# Nanobody substitutions at the surface of a pyridoxamine 5'-phosphate oxidase

The nanobody covered a patch of pyridoxamine 5'-phosphate oxidase from Selenomonadaceae where a short helix and its flanking loops meet strand residues, mixing hydrophobic side chains with histidines and charged groups. All structures and binding effects described here were computed, not measured.

Target sequence: MNYEQAAAFWTEKDKNTVKMPTDELRTAIEDFIKARNTCALAVADGDFIRCTPLTYKYRAGKFVIFSEGGLKFRALKENKHIALAIYDEYKGPGSAKSLQVTGIAAVIGADDPDYAAQLDSLDINAAHMQKLHLTLILITPTTLEYLDAALRDKSYSPRQCLKTS

Starting nanobody: QVQLQESGGGLVQAGGSLRLSCAASGSTFNIYLSGWYRQAPGKEREFVATIIRTGYIDYADSVKGRFTISRDNAKNTVYLQMNSLKPEDTAVYYCAVLDFSDIFSEDLFSYWGQGTQVTVSS

Co-folded model of the target and the binder:
Amino acid sequence: MNYEQAAAFWTEKDKNTVKMPTDELRTAIEDFIKARNTCALAVADGDFIRCTPLTYKYRAGKFVIFSEGGLKFRALKENKHIALAIYDEYKGPGSAKSLQVTGIAAVIGADDPDYAAQLDSLDINAAHMQKLHLTLILITPTTLEYLDAALRDKSYSPRQCLKTS
Amino acid sequence: QVQLQESGGGLVQAGGSLRLSCAASGSTFNIYLSGWYRQAPGKEREFVATIIRTGYIDYADSVKGRFTISRDNAKNTVYLQMNSLKPEDTAVYYCAVLDFSDIFSEDLFSYWGQGTQVTVSS
């Protein structure tokens, strides 16, 4: 196994891809995100890795996750860099549709003085959520890698990458 | 698809005690928040106590030190132990629960019980 060559495979292939215009891609990605409500969140600290299915809302360019707790917080204490995936059930060739997100997590406890203000800025009922005593995980994407097999119908490459500012 | 049945209400003298029970049945696996609310005649329904699945408890100031909420997970039952009862505690007491799948809904609670009367005589 040549790991360097394998890792470079998509990088080399992406150099020759037909790219969507950035505004069109952003709209497609946001439509994909807003039509769904479940992701797999990956967190890591060295060899300690958790991949957790979670429900999300998408607001102001961020993923909003409320968590009761769990082992993911061992990793999030030490490392705020995350990945998350949203994907459709695979139903054969030409049906592939998914999003890989690389981003940074902010972890805000229910007792944090900024909790209500953060929820208000996201148009989420802060009084409602405060009674639930859930930890808020806000994810700011830095890279979004969109796969949509149907993009070939518009002569675009099926893999697209958006870096956020 | 959760049914809530309150019990334990009744008439009691001031200074006395009552224990309310709220038995949940149906699809109870994902109940996250359970609570008690009360409504006196001519008044709005008011918060009494809540308990979340992880054990965090919140009380209204008017009942702190006198009321205790607790939960028996094996029985899917939430209790409200009411001590040192006062005439102003007279109300219909409602049990309510929130399913975790509903945390983004406009309503705080997914299901409400029909209520149980507590009357505290002086």

Numbering is sequential along each chain, not by an antibody scheme. On the target, the helix contributed H128 to L132, the loops E68, I124, H133 and L134, and the strands T55, K57 and F66. Each design was compared with its parent, the best design up to that point.

## R53V

The predicted effect of R53V, in CDR2, was strongly negative. The arginine had formed a salt bridge with target E68, and with valine the complex could not be modelled reliably. A short, uncharged side chain cannot replace that ion pair, which may have anchored the loop.

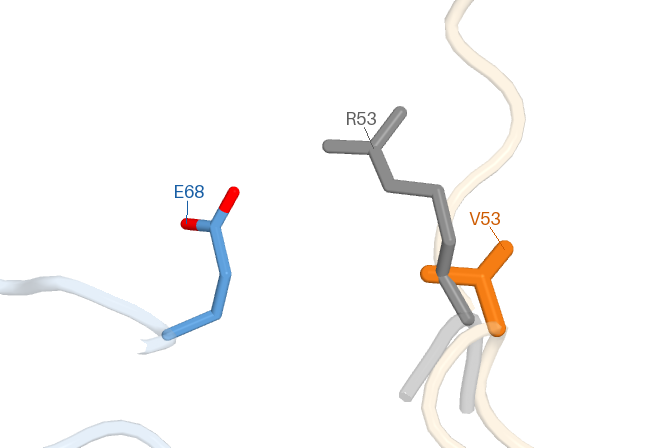
R53V beside target E68, with the old side chain gray, the new one orange and target residues blue. Each close-up shows one of several predicted models, with close polar atoms joined by dashes; the description keeps to bonds found in a majority of the models.

## F100L

F100L, in CDR3, was predicted to be deleterious. Leucine kept the contact with target L134, and neighbouring CDR3 residues gained strand contacts, but binder T54 lost target E68. The broader aromatic ring may have fitted this spot better.

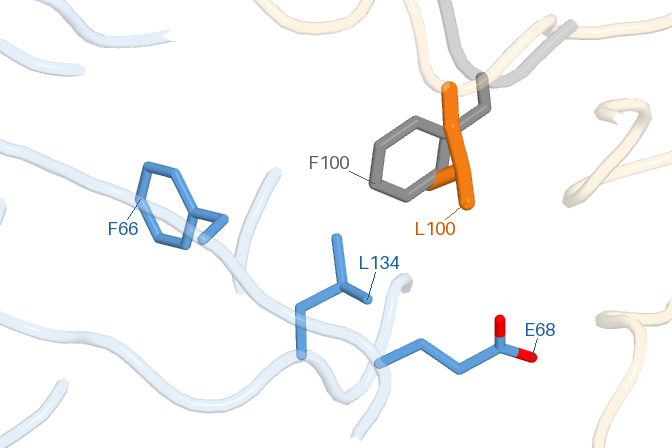
F100L with target F66, E68 and L134.

## R53H

The calculation disfavored R53H. Histidine, shorter than arginine and mostly neutral, made no lasting contact with the target, and binder T54 also left target E68. As with valine, loss of the salt bridge was the likely cost.

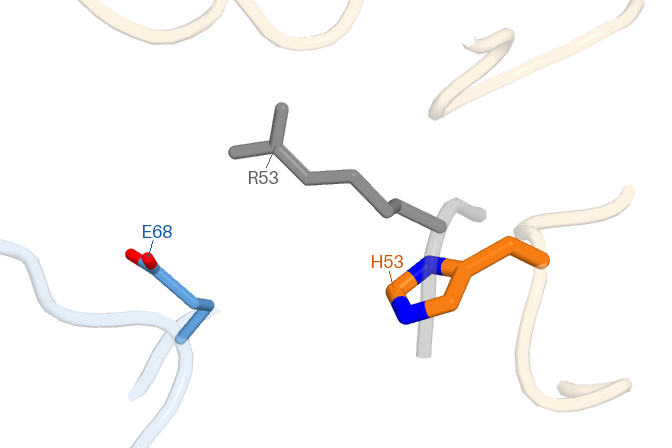
R53H near target E68.

## I52T, L98V and E106K

Together, I52T, L98V and E106K were expected to enhance affinity, and this design became the parent. In CDR2, I52 had only grazed target K131, L132 and H133, whereas threonine settled against L132. In CDR3, V98 gave up the leucine's contact with L132, and K106 lost the backbone hydrogen bond that E106 had made to target H128.

Elsewhere, binder L33, F104 and L108 gained contacts with target K131, M129 and L132, respectively. Smaller side chains may have let the helix sit more snugly, but this design could not separate the three contributions.

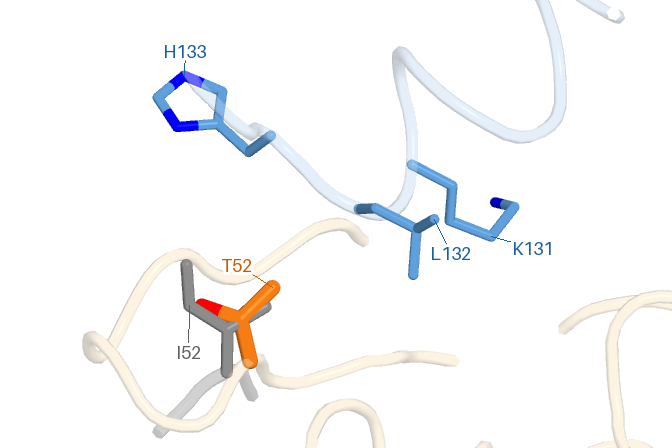
I52T with target K131, L132 and H133.

## Y56R

Y56R, in CDR2, was predicted to be deleterious. Arginine still lay against target H133, but the salt bridge between binder D58 and target K131 disappeared. An added positive charge near that lysine may have disturbed the pair, and the tyrosine ring was probably the better partner for histidine.

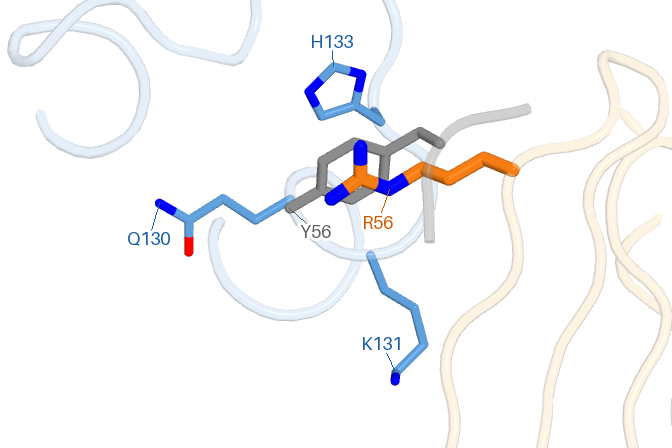
Y56R with target Q130, K131 and H133.

## I103L

Changing I103 to leucine in CDR3 was expected to reduce affinity. The side chain moved from target L132 to L134, while binder L33 and F104 lost their contacts with target K131 and M129. Since the two residues are isomers, the position of the branch seemed to matter.

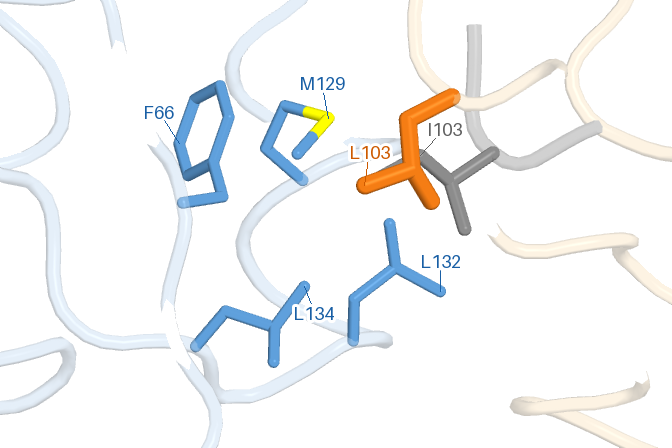
I103L among target F66, M129, L132 and L134.

## L108E

For L108E, also in CDR3, the predicted effect was negative. Leucine had rested on target H128 and L132, whereas glutamate only brushed H128. A carboxylate is a poor cover for a leucine, and new contacts between binder F104 and the target strands apparently did not compensate.

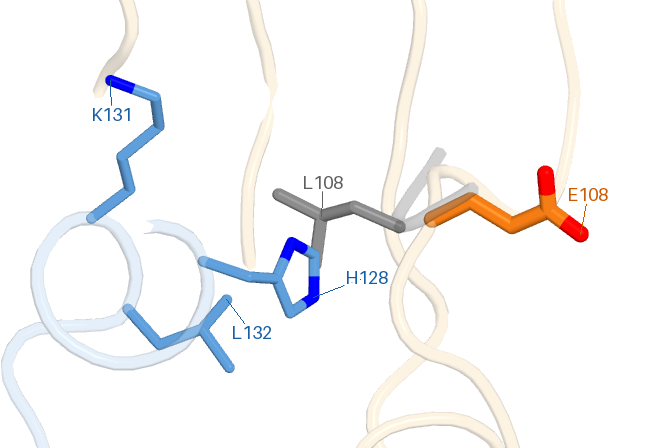
L108E with target H128, K131 and L132.

## Y56T

Y56T was disfavored by the calculation, although threonine still touched target H133. With both arginine and threonine predicted to fall short of tyrosine, the broad aromatic face seemed to count for more than contact alone.

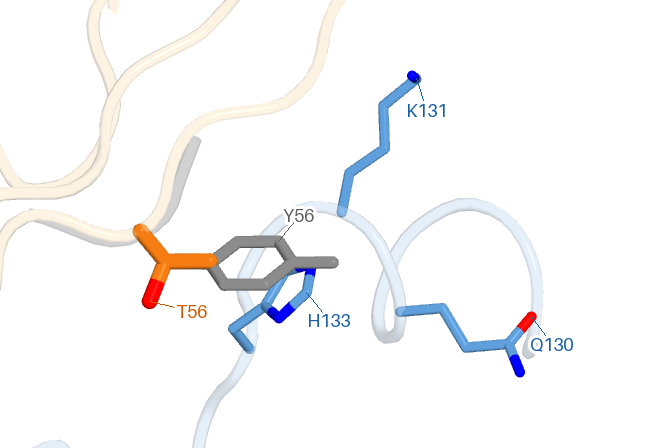
Y56T with target Q130, K131 and H133.

## K106L

K106L was expected to reduce affinity. Both side chains were only marginally in touch with target H128. Binder F104 lost target M129, but that had happened in every design made from this parent, so the contacts offered no specific explanation.

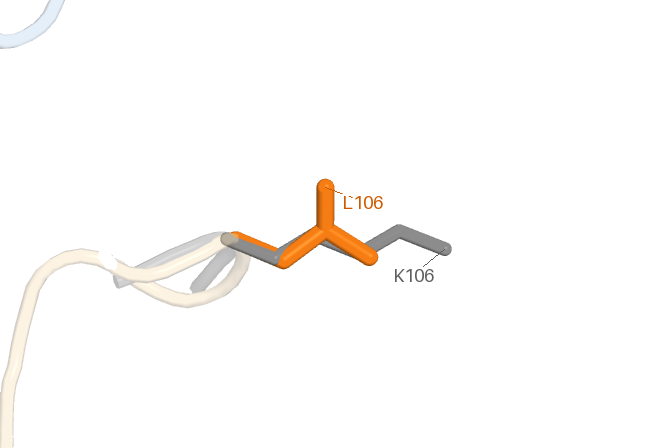
K106L, with no target residue close enough to be drawn.

## L33D, T52Q and F104I

The combination of L33D, T52Q and F104I was predicted to be strongly deleterious, and it yielded no trustworthy model of the complex. In the parent, L33 of CDR1 had touched target K131 and L132, T52 had touched L132, and F104 had lain against K57, F66 and M129. A charge beside L132, a longer residue at 52 or the missing ring could each have contributed.

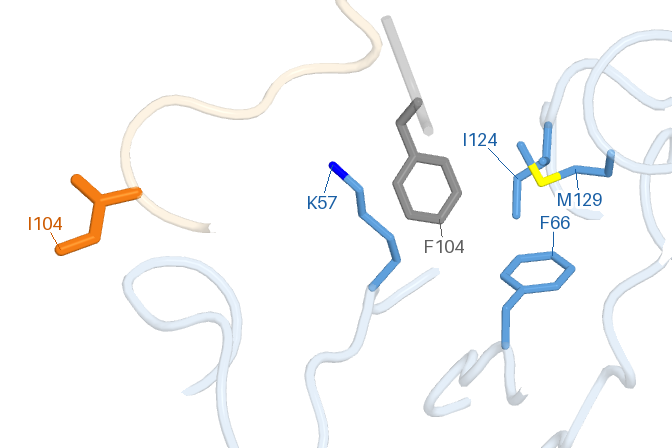
F104I laid onto the parent's pose, with target K57, F66, I124 and M129.

## Y32V

The calculation favored Y32V, in CDR1, and it was carried into the new parent. Tyrosine had contacted target E68, L132 and L134 and hydrogen-bonded to the L132 backbone, while valine merely skimmed E68 and L132.

Binder F100 also drew away from L134, but R53 added packing to its salt bridge with E68, and I103 reached target M129. Removing the bulky ring may have let these other residues seat better, outweighing the lost hydrogen bond.

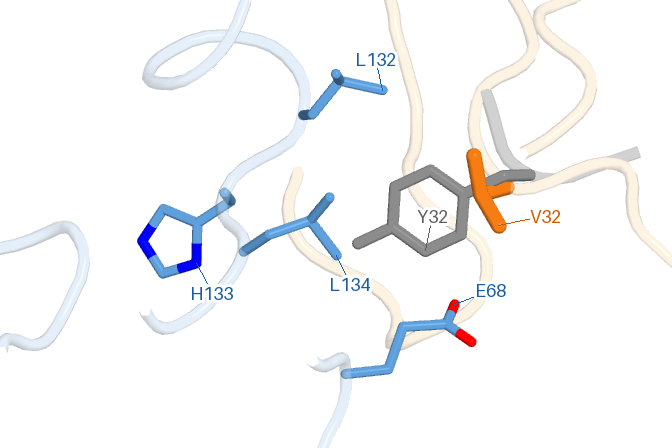
Y32V with target E68, L132, H133 and L134.

## V98L

Restoring leucine with V98L had a negative predicted effect. In this parent valine touched target L132. Leucine did too, but binder L108 lost its own contact there, suggesting that the larger residue crowded its neighbour. This supported V98 as a useful part of the earlier triple substitution.

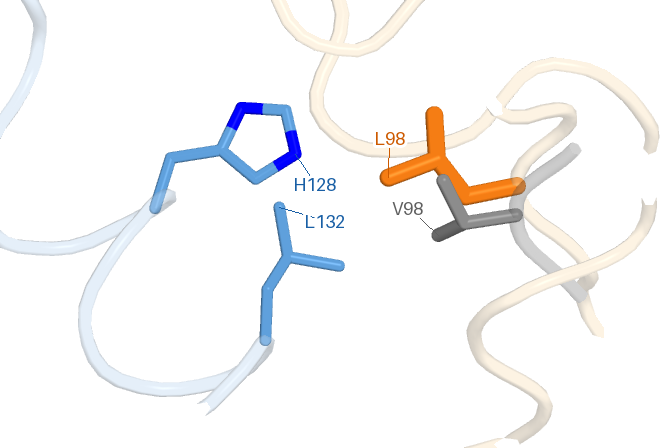
V98L with target H128 and L132.

## L108Q

L108Q was predicted to be deleterious. Glutamine stayed against target H128 and made a backbone hydrogen bond with it, but no longer reached L132. The polar gain apparently did not repay the hydrophobic loss.

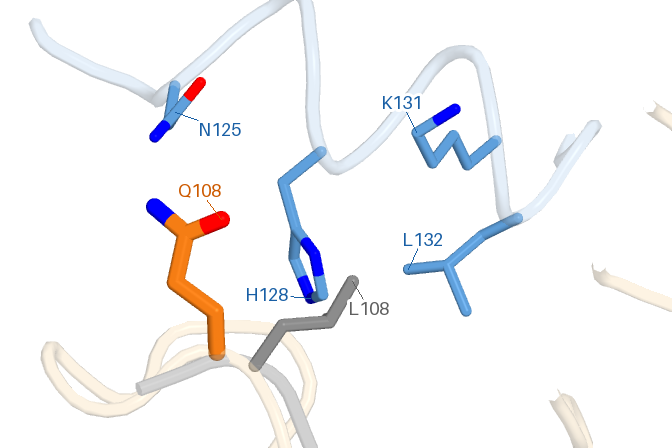
L108Q with target N125, H128, K131 and L132.

## L108R

Arginine at this position, L108R, was expected to reduce affinity. It lost target L132 and kept only a glancing contact with H128. Acidic, neutral polar and basic replacements had now all been disfavored, pointing to a need for hydrophobic character.

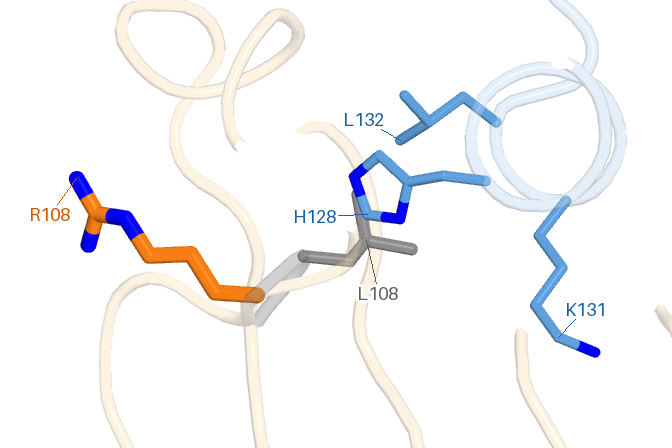
L108R with target H128, K131 and L132.

## V32I, T52D and R53I

V32I, T52D and R53I together had a strongly negative predicted effect, and the nanobody could not be placed with confidence. The design enlarged the lightly engaged V32, put a charge where T52 had met target L132, and removed the salt bridge to E68. Earlier results made R53I a likely contributor, though it was not isolated.

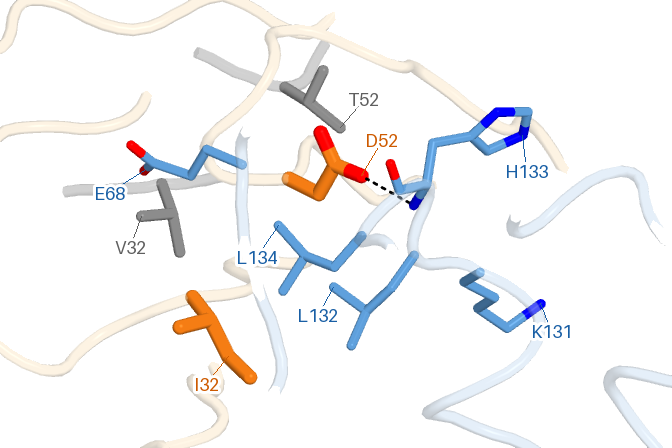
T52D and V32I with target E68, K131, L132, H133 and L134.

## F100L in the Y32V parent

In this background, F100L was disfavored by the calculation. Phenylalanine had only light contact with target T55, F66 and L134, and leucine held no persistent contact at all. The ring was thus preferred in two parents, though such weak contacts only partly explained why.

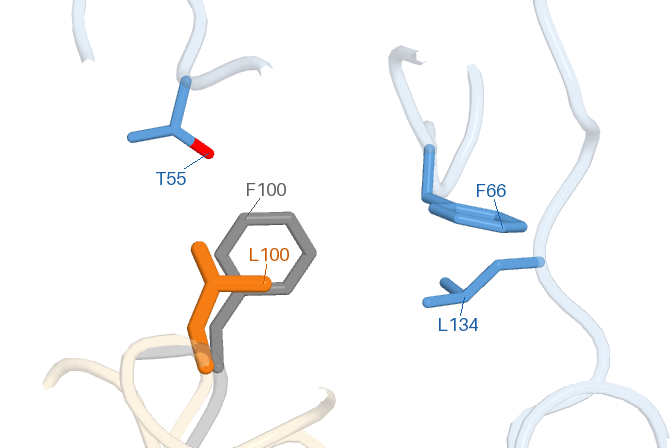
F100L with target T55, F66 and L134.

## T52L

T52L was expected to reduce affinity sharply. Leucine kept target L132 and added H133, but neighbouring R53 lost its packing against target E68. The larger side chain may have shifted CDR2. Isoleucine had been accommodated in the starting design, so shape probably mattered as well as size.

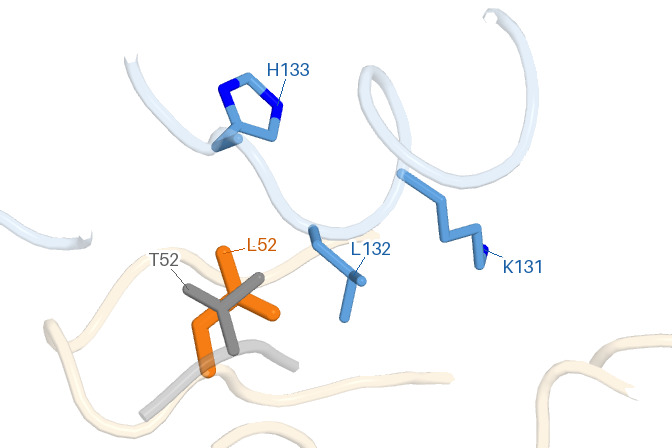
T52L with target K131, L132 and H133.

## The final design

The best design carried Y32V, I52T, L98V and E106K. It was predicted to bind far better than the starting nanobody, with moderate confidence in the modelled interface.

Final sequence: QVQLQESGGGLVQAGGSLRLSCAASGSTFNIVLSGWYRQAPGKEREFVATITRTGYIDYADSVKGRFTISRDNAKNTVYLQMNSLKPEDTAVYYCAVVDFSDIFSKDLFSYWGQGTQVTVSS

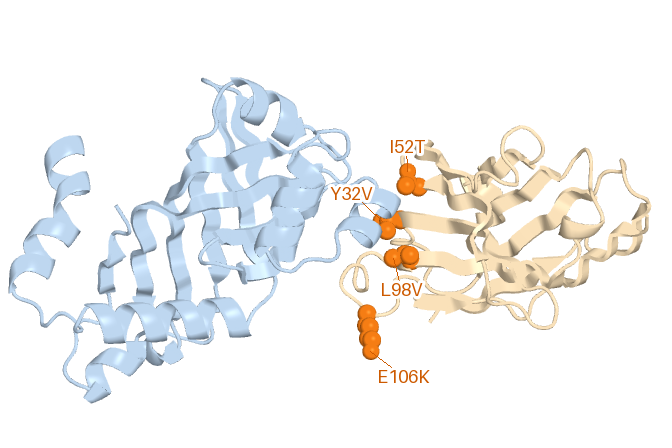
The final complex, with the target pale blue, the nanobody pale orange and side chains that differ from the start as orange spheres.

## What this target wants from a binder

The predictions favored a close, largely hydrophobic fit around target L132, supplied by binder L33, T52, V98, I103 and L108. Compact, β-branched residues suited positions 32, 52 and 98, isoleucine suited 103, and 108 did best with leucine.

Around that centre, they favored R53 paired with target E68, a tyrosine at 56 against H133, and phenylalanine at 100. Lysine was preferred to leucine at 106. The final model also had D58 paired with target K131 and F104 against K57, F66 and I124, though neither was tested alone.

The calculations argued against removing R53, adding bulk at 52 or 98, making 108 polar or charged, and giving up the rings at 56 and 100. An extra contact or hydrogen bond did not make a design better when a neighbour lost its fit or L132 lost its cover.